# Reading a nanobody interface on a Shewanella protein, one change at a time

D120 sits in a loop near the end of the target chain, and it is an acidic residue that a binder can reach from two sides. In the starting model, two aromatic residues of the binder, Y104 and W106, each hydrogen-bond to it. The target is a DUF2057 family protein from Shewanella, and the sequence here may be one domain of it.

Target sequence: MKAQHIVLYSILLLMASQVQGASLSVGDNLKIESINGQRVNAQEVELKEGIHMVALKFSDFYVINAEDSGWVRSEPLFTRVQIEQGEAVMLQTHPLHSEEEAQEFLEDPVVNLVSNKRADGRQMLMNQSQIVTHLLQGK

The binder is a nanobody, a single antibody domain that usually grips its target with three loops, CDR1 to CDR3. Residues are numbered sequentially along each chain.

Starting nanobody sequence: EVQLVESGGGQVETGGSLRLSCQASGSLFNLNWVAWFRQRPGKEREFVATILIKTNATTYGSSVKGRFTISRDNAKSTVYLQMNSLKPEDTAVYYCYAVNRKRYSWGQGTQVTVSS

Structure prediction before any mutation:
């Protein structure tokens, strides 16, 4: 490997380290499926400040009974997230200790929006039917 | 769950200094960020300072920038808020706030009173 290639890699690493912005992440039982219609399938994404339409999926593993256990998974859940410049935001469920609690959560899913720059707040998630209805009402 | 215990609050005269401590129940390296918020009488909680654990990057609220410093001691699992040049407007309950990928936690708060 020639010396000029080593210098070029060093320059590229420095330039890449200047790509800074806001970030959105989710707790371990969530996954970011898409941002503004673009598929990402990640636990964390870098974003510009502003309002983003986020689609999430819930997935977690529960013991159902002494002889059975399994995954509880959701369809896509949607919410709008406003992110400030340089802010780290995470969406988290409250603690869910059983399949029953997870199913109850999915009936009316509300997560906590936690931030490194703002106090935490409630964030409603909407299924596809709910988001369509919400948009038709101009919201 | 992460437990947070604040200490170091008290009464101090205008122009004085205090250092608040926030001890976490586990390693700081398990956290995404630790922040200080405060609640002044009759006001909503407001952001004071934050430290991102992975990068050690710090950010401050505009009213405290230049006077307050957030820092940490990983060996003691403790985050500090050094408050200098205190003003009566800094009188508040100060809260430690920590986030990991499963939970967030608030401390119990510590009272800071700055007298004229």
């Amino acid at each position: 490997m020639k010396a000029q290639h080593i210098v070029l890699y060093s320059i590229l690493l420095l330039m890449a380290s200047q790509v800074q912005g806001a970030s959105l992440s989710v707790g371990d039982n969530l996954k970011i499926e898409s941002i503004n219609g673009q598929r990402v399938n990640a636990q964390e994404v870098e974003l510009k400040e502003g309002i983003h339409m986020v689609a999430l999926k819930f997935s977690d593993f529960y013991v159902i009974n002494a002889e059975d256990s399994g995954w509880v998974r959701s369809e896509p859940l949607f919410t709008r997230v406003q992110i400030e410049q340089g802010e780290a935001v995470m969406l988290q469920t409250h603690p869910l200790h059983s399949e029953e609690e997870a199913q109850e959560f999915l009936e009316d899913p509300v997560v906590n929006l936690v931030s490194n720059k703002r106090a935490d707040g409630r964030q409603m998630l909407m299924n596809q039917s709910q988001i369509v209805t919400h948009l038709l009402q101009g919201k | 769950e992460v437990q947070l215990v604040e200490s170091g609050g008290g009464q101090v005269e205008t122009g004085g200094s205090l250092r608040l401590s926030c001890q976490a129940s586990g390693s700081l390296f398990n956290l995404n960020w630790v922040a200080w918020f405060r609640q002044r009488p009759g006001k909503e909680r407001e952001f004071v300072a934050t430290i991102l654990i992975k990068t050690n990057a710090t950010t401050y609220g505009s009213s405290v920038k230049g006077r307050f410093t957030i820092s940490r001691d990983n060996a003691k699992s403790t985050v500090y808020l050094q408050m200098n040049s205190l003003k009566p407007e800094d009188t508040a309950v100060y809260y430690c706030y920590a986030v990991n990928r499963k939970r967030y936690s608030w401390g119990q708060g510590t009272q800071v009173t700055v007298s004229s």

Around D120, the modelled site mixes strands and loops. The target's M90, V114 and A88 offer greasy surface, N116 and K117 lie in a loop beside them, and D28 adds a second acidic spot. On the binder, W33 in CDR1 covers the greasy patch, while R101 in CDR3 forms a salt bridge with D28. The framework residues F37 and F47 pack near K117.

No lab measurement backs any of this: the structures are modelled, and each effect is called from a structure prediction model's interface score. Each variant below is built on the current lead, the best design so far.

## 1. R103->E

What happens when a positive side chain in CDR3 becomes a negative one?

Prediction: binding is improved, and this variant becomes the current lead. R103 packs against the target's P95. E103 gives up that contact, and its backbone hydrogen-bonds to the target's Q92 instead. Because the new bond comes from the backbone, the contacts show no direct job for glutamate's charge.

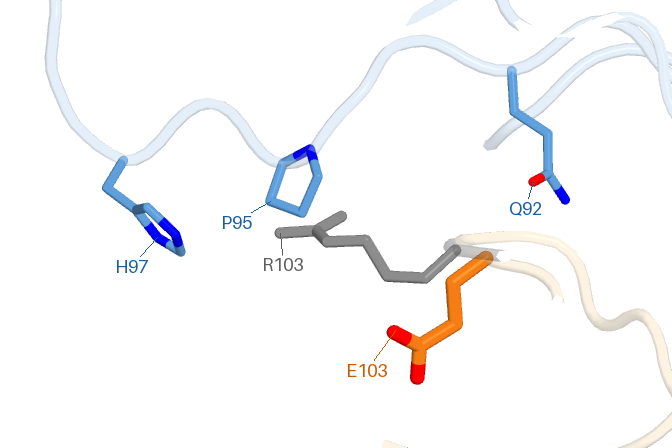
R103->E, with the old side chain in gray, the new one in orange and the target's Q92, P95 and H97 in blue. Dashes in these pictures mark polar contacts in a single prediction; only those that persist from model to model count as bonds in the text.

## 2. E103->R with Y104->D

This variant restores arginine at position 103 and also swaps the neighboring CDR3 tyrosine for aspartate. How does the pair fare?

Prediction: binding is strongly reduced, so the current lead stays. Y104 packs on the target's N112, V114 and D120 and hydrogen-bonds to D120. With both changes in place, the model finds no placement it can trust. Arginine was already present at 103 in the starting design, so suspicion falls on Y104->D, perhaps because it puts a negative charge near D120. This variant alone cannot separate the two.

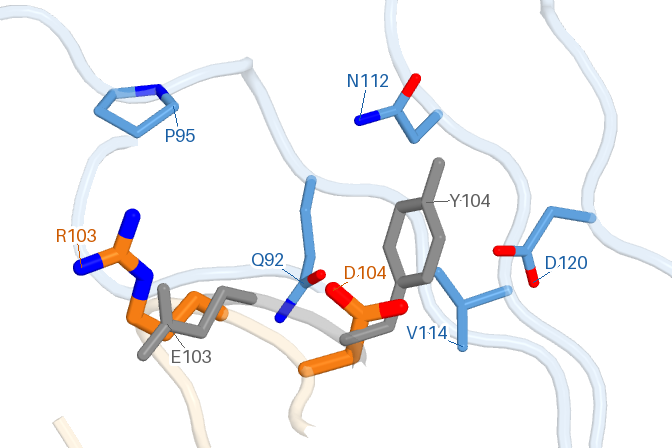
E103->R and Y104->D, near the target's Q92, P95, N112, V114 and D120.

## 3. N100->D

Asparagine and aspartate are nearly the same size, but aspartate is charged. Does that matter at position 100 in CDR3?

Prediction: the effect is strongly negative, and the variant is set aside. In the current lead, the backbone of N100 hydrogen-bonds to the target's Q92. The variant yields no reliable pose to compare. Since that bond does not use the side chain, the contacts do not explain the size of the loss.

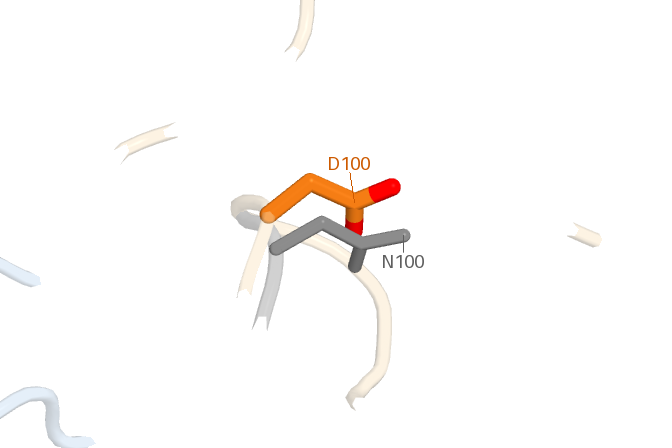
N100->D, with no target residue close enough to be drawn.

## 4. A57->E with Y97->L

Here a small CDR2 residue becomes a charged one, while a CDR3 tyrosine becomes leucine. What do the two do together?

Prediction: binding is reduced, though not as drastically as in the previous variant, and the current lead is kept. A57 only grazes the target's S17, and Y97 makes light contact with V114, S115, R118 and D120. The modelled complex loses its confident arrangement. Neither change was tried alone, so the blame cannot be assigned.

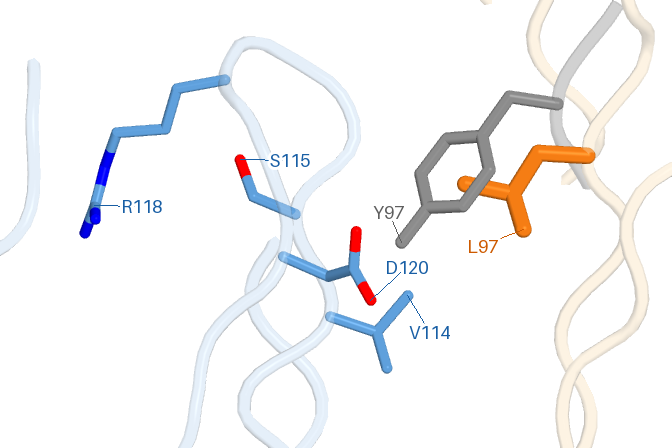
Y97->L, near the target's V114, S115, R118 and D120.

## 5. W33->L

Leucine is greasy like tryptophan, but smaller and not aromatic. Is greasiness enough at position 33 in CDR1?

Prediction: the modelled interaction gets far weaker, and the lead does not change. W33 packs on the target's A88, V89, V114, S115 and N116, and its side chain hydrogen-bonds to the backbone of S115. Leucine cannot make that hydrogen bond and covers less surface, which probably contributes to the loss. No dependable pose remains to show what L33 would touch.

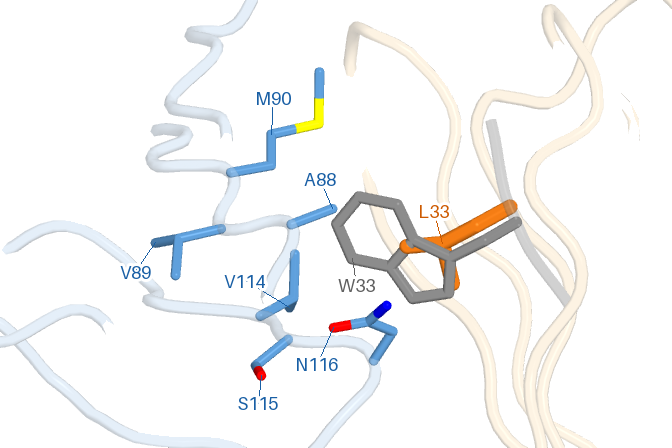
W33->L, near the target's A88, V89, M90, V114, S115 and N116.

## 6. Y104->E

Position 104 comes up again, this time alone and with glutamate. Can a longer acid stand in for tyrosine?

Prediction: this change is heavily disfavored by the calculation, and the current lead remains. Tyrosine's packing on the target's N112, V114 and D120 and its hydrogen bond to D120 have no confident replacement in the model. A likely reason is charge, since a negative side chain would sit close to the negative D120.

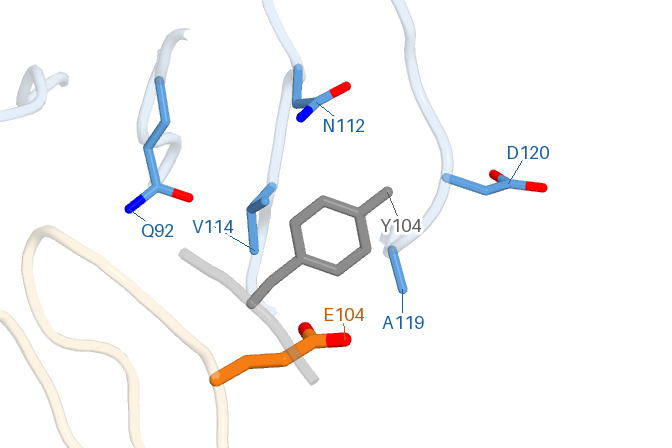
Y104->E, near the target's Q92, N112, V114, A119 and D120.

## 7. N100->L

If a charge is one way to alter N100, a greasy side chain is another. How does leucine do in this CDR3 position?

Prediction: binding is severely impaired, and the variant is not carried forward. The contact at stake is again the backbone hydrogen bond from N100 to the target's Q92, and again the model offers no trustworthy pose. Aspartate and leucine differ greatly in chemistry, yet both fare very badly here. The contacts alone do not say why asparagine is preferred.

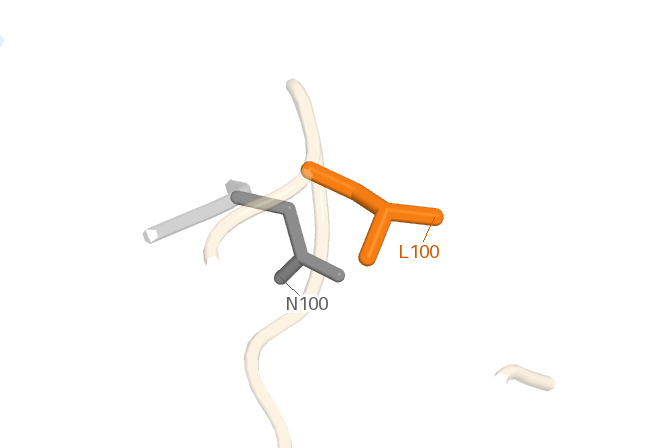
N100->L, with no target residue close enough to be drawn.

## 8. K102->Y

What if the flexible, positive K102 in CDR3 becomes a bulky aromatic?

Prediction: binding is much reduced, and the current lead holds its place. K102 has only light contact with the target's D28, Q92 and T93, so little visible packing was at risk. The variant has no confident pose. Tyrosine's bulk may be hard to accommodate, but the contacts cannot confirm it.

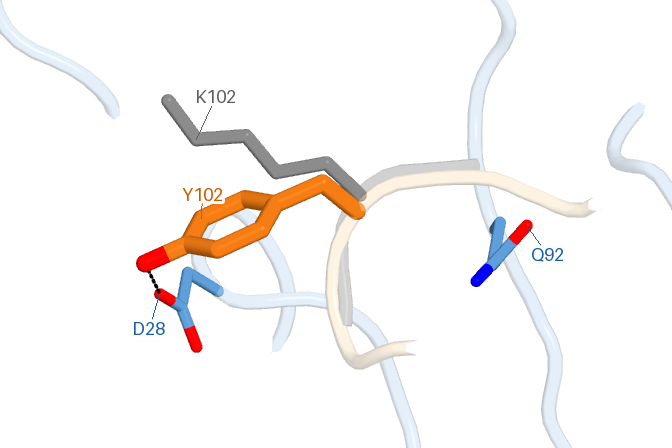
K102->Y, near the target's D28 and Q92.

## 9. K102->Q

Glutamine is also flexible and polar, but it lacks lysine's charge. Does position 102 notice?

Prediction: binding is essentially unchanged, so the current lead stays as it is. Q102 lightly touches the same target residues as lysine did: D28, Q92 and T93. With such slight contacts on both sides of the change, the positive charge seems to contribute little in this version of the binder.

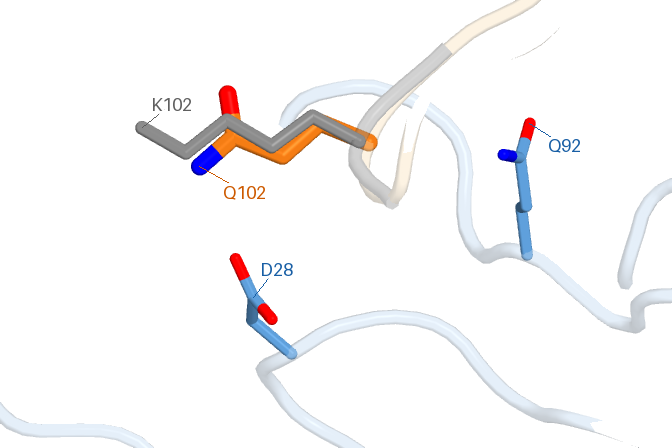
K102->Q, near the target's D28 and Q92.

## 10. Y104->H

Histidine keeps an aromatic ring at position 104 but is smaller than tyrosine. Is a ring enough?

Prediction: binding is reduced, less severely than with glutamate, and the variant is dropped. Y104's packing on the target's N112, V114 and D120, along with its bond to D120, is no longer confidently modelled. Histidine's smaller size may leave part of that surface uncovered.

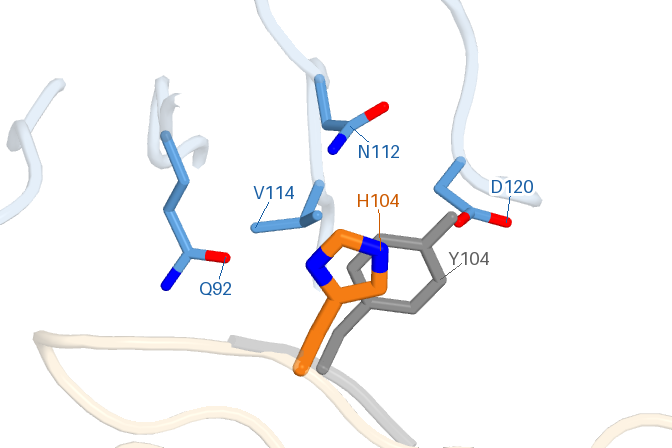
Y104->H, near the target's Q92, N112, V114 and D120.

## 11. W33->N

Asparagine can hydrogen-bond but is small and polar. Can it take over from the CDR1 tryptophan?

Prediction: the effect is strongly negative, and W33 stays in the current lead. Tryptophan covers the target's A88, V89, V114, S115 and N116 while bonding to the backbone of S115. Asparagine has far less surface to offer, a shortfall it shares with leucine, and the model again fails to place the binder with confidence.

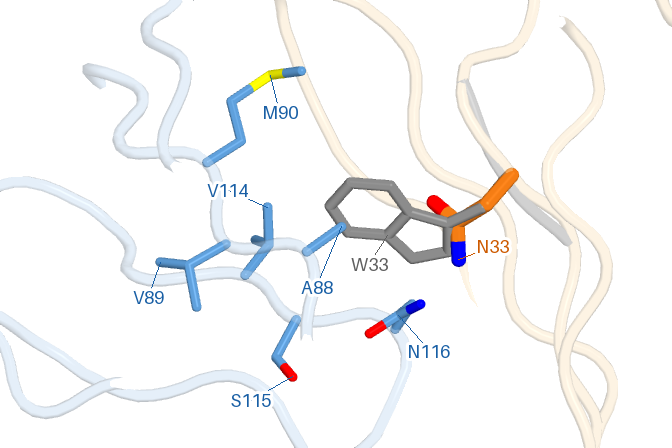
W33->N, laid onto the earlier design's pose, near the target's A88, V89, M90, V114, S115 and N116.

## 12. V99->A

This change trims a greasy CDR3 side chain to a smaller one. What does less bulk do at position 99?

Prediction: binding is greatly improved, and this variant becomes the current lead. V99 packs on the target's M90 and V114, whereas A99 only brushes V114. Elsewhere, W33 loses its packing on A88 and V89, and R101 loses a backbone bond with D28, but K102 gains a salt bridge with D28. The smaller residue may let CDR3 settle differently, though the mixed contacts do not fully account for so large a gain.

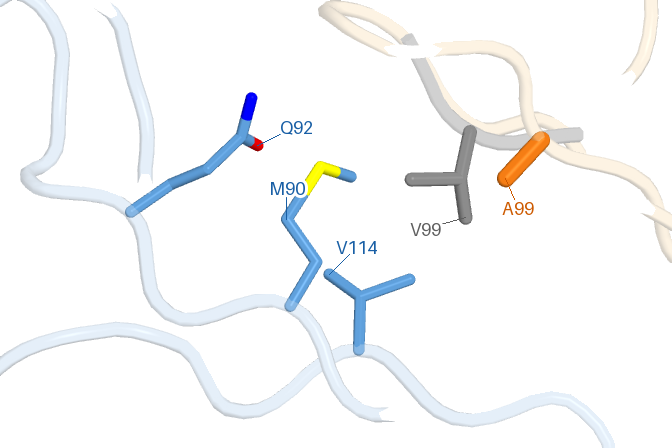
V99->A, near the target's M90, Q92 and V114.

## 13. E103->S

With the new lead in place, does position 103 still need its glutamate, or will a small, uncharged serine do?

Prediction: the change is close to neutral, and the current lead is retained. Both E103 and S103 make only slight contact with the target's Q92. That fits a position where the side chain's charge matters little.

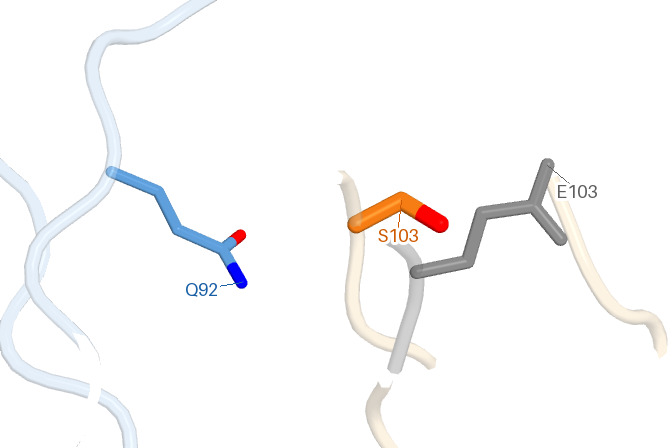
E103->S, near the target's Q92.

## 14. L52->F with E103->F

Two phenylalanines arrive together, one in CDR2 and one in CDR3. What does the added aromatic bulk do?

Prediction: binding is improved, and the pair moves into the current lead. L52 lightly touches the target's G86 and N116, while F52 packs on Q20, A88 and N116. F103 still only skims Q92. T50 gains a hydrogen bond to the backbone of N116, and F37 loses its packing on A119. The larger ring at 52 offers a plausible reason, but the changes were not separated, so neither can claim the gain.

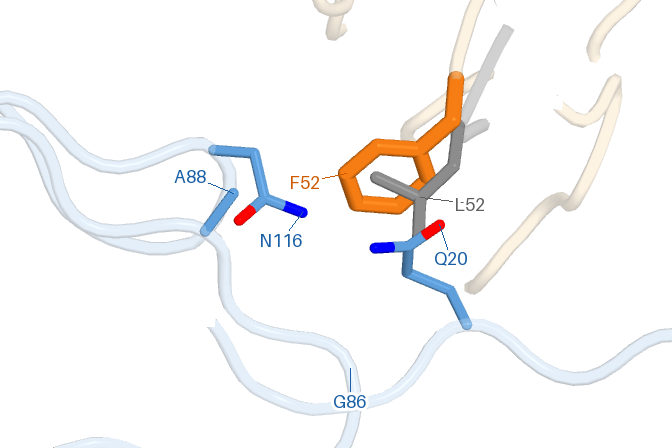
L52->F, near the target's Q20, G86, A88 and N116.

## 15. R101->E

Finally for CDR3, what if the positive R101 turns negative?

Prediction: binding is drastically impaired, and the current lead stands. R101 packs on the target's S25 and E44, forms salt bridges with D28 and E44, and hydrogen-bonds to the backbone of V26. E101 keeps only the bond from its own backbone to Q92. Elsewhere, F52 loses its packing on N116 and A99 loses its packing on M90. The likely reason is charge: glutamate cannot form salt bridges with two acids and should be repelled by them.

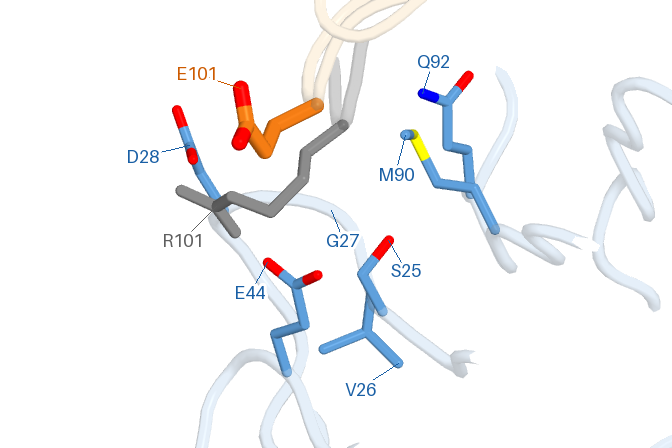
R101->E, near the target's S25, V26, G27, D28, E44, M90 and Q92.

## The design that leads at the end

The best predicted design is the variant from trial 14. It differs from the start by L52->F, V99->A and R103->F, and its predicted binding is far better than the starting design's.

Final nanobody sequence: EVQLVESGGGQVETGGSLRLSCQASGSLFNLNWVAWFRQRPGKEREFVATIFIKTNATTYGSSVKGRFTISRDNAKSTVYLQMNSLKPEDTAVYYCYAANRKFYSWGQGTQVTVSS

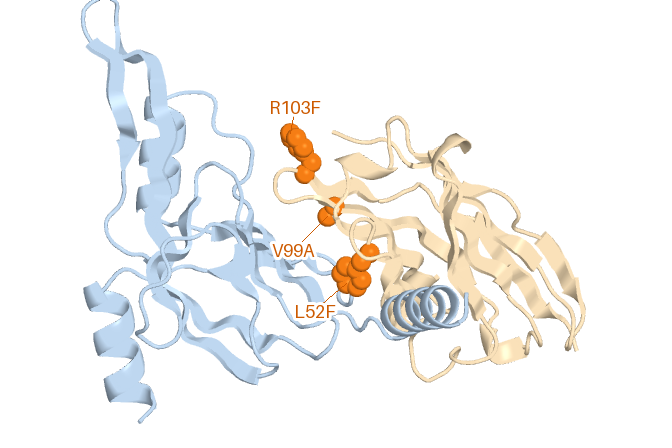
The whole final complex, with the target in pale blue, the binder in pale orange and the side chains that differ from the start as orange spheres.

## What this target wants from a binder

The predictions favor a positive side chain at binder position 101, where arginine reaches the target's acidic D28 and E44. An acid there is strongly disfavored. Position 102 can add to this, as K102 forms a salt bridge with D28 in the final model. Glutamine was tolerated there and tyrosine was not, but both were tested before that salt bridge appeared.

They also favor large aromatics at two places. W33 covers V114, S115 and N116, and neither leucine nor asparagine replaces it. Y104 packs on N112 and V114 and bonds to D120. Histidine is a poor substitute there, and glutamate a worse one. Aspartate also failed, though only alongside a second change.

At position 99, small is favored: alanine beats valine. At 100, asparagine is best kept, although the contacts do not explain why. Position 103 is permissive, with glutamate and serine about equal. Phenylalanine at 52 gains contacts with Q20, A88 and N116, but its benefit was only seen together with phenylalanine at 103.

F37, F47, T50 and W106 also touch the target in the final model. They were never varied, so their importance is inferred from contacts alone. On the whole, the predictions advise against placing acids opposite D28, E44 or D120, and against shrinking the aromatics that cover the center of the site.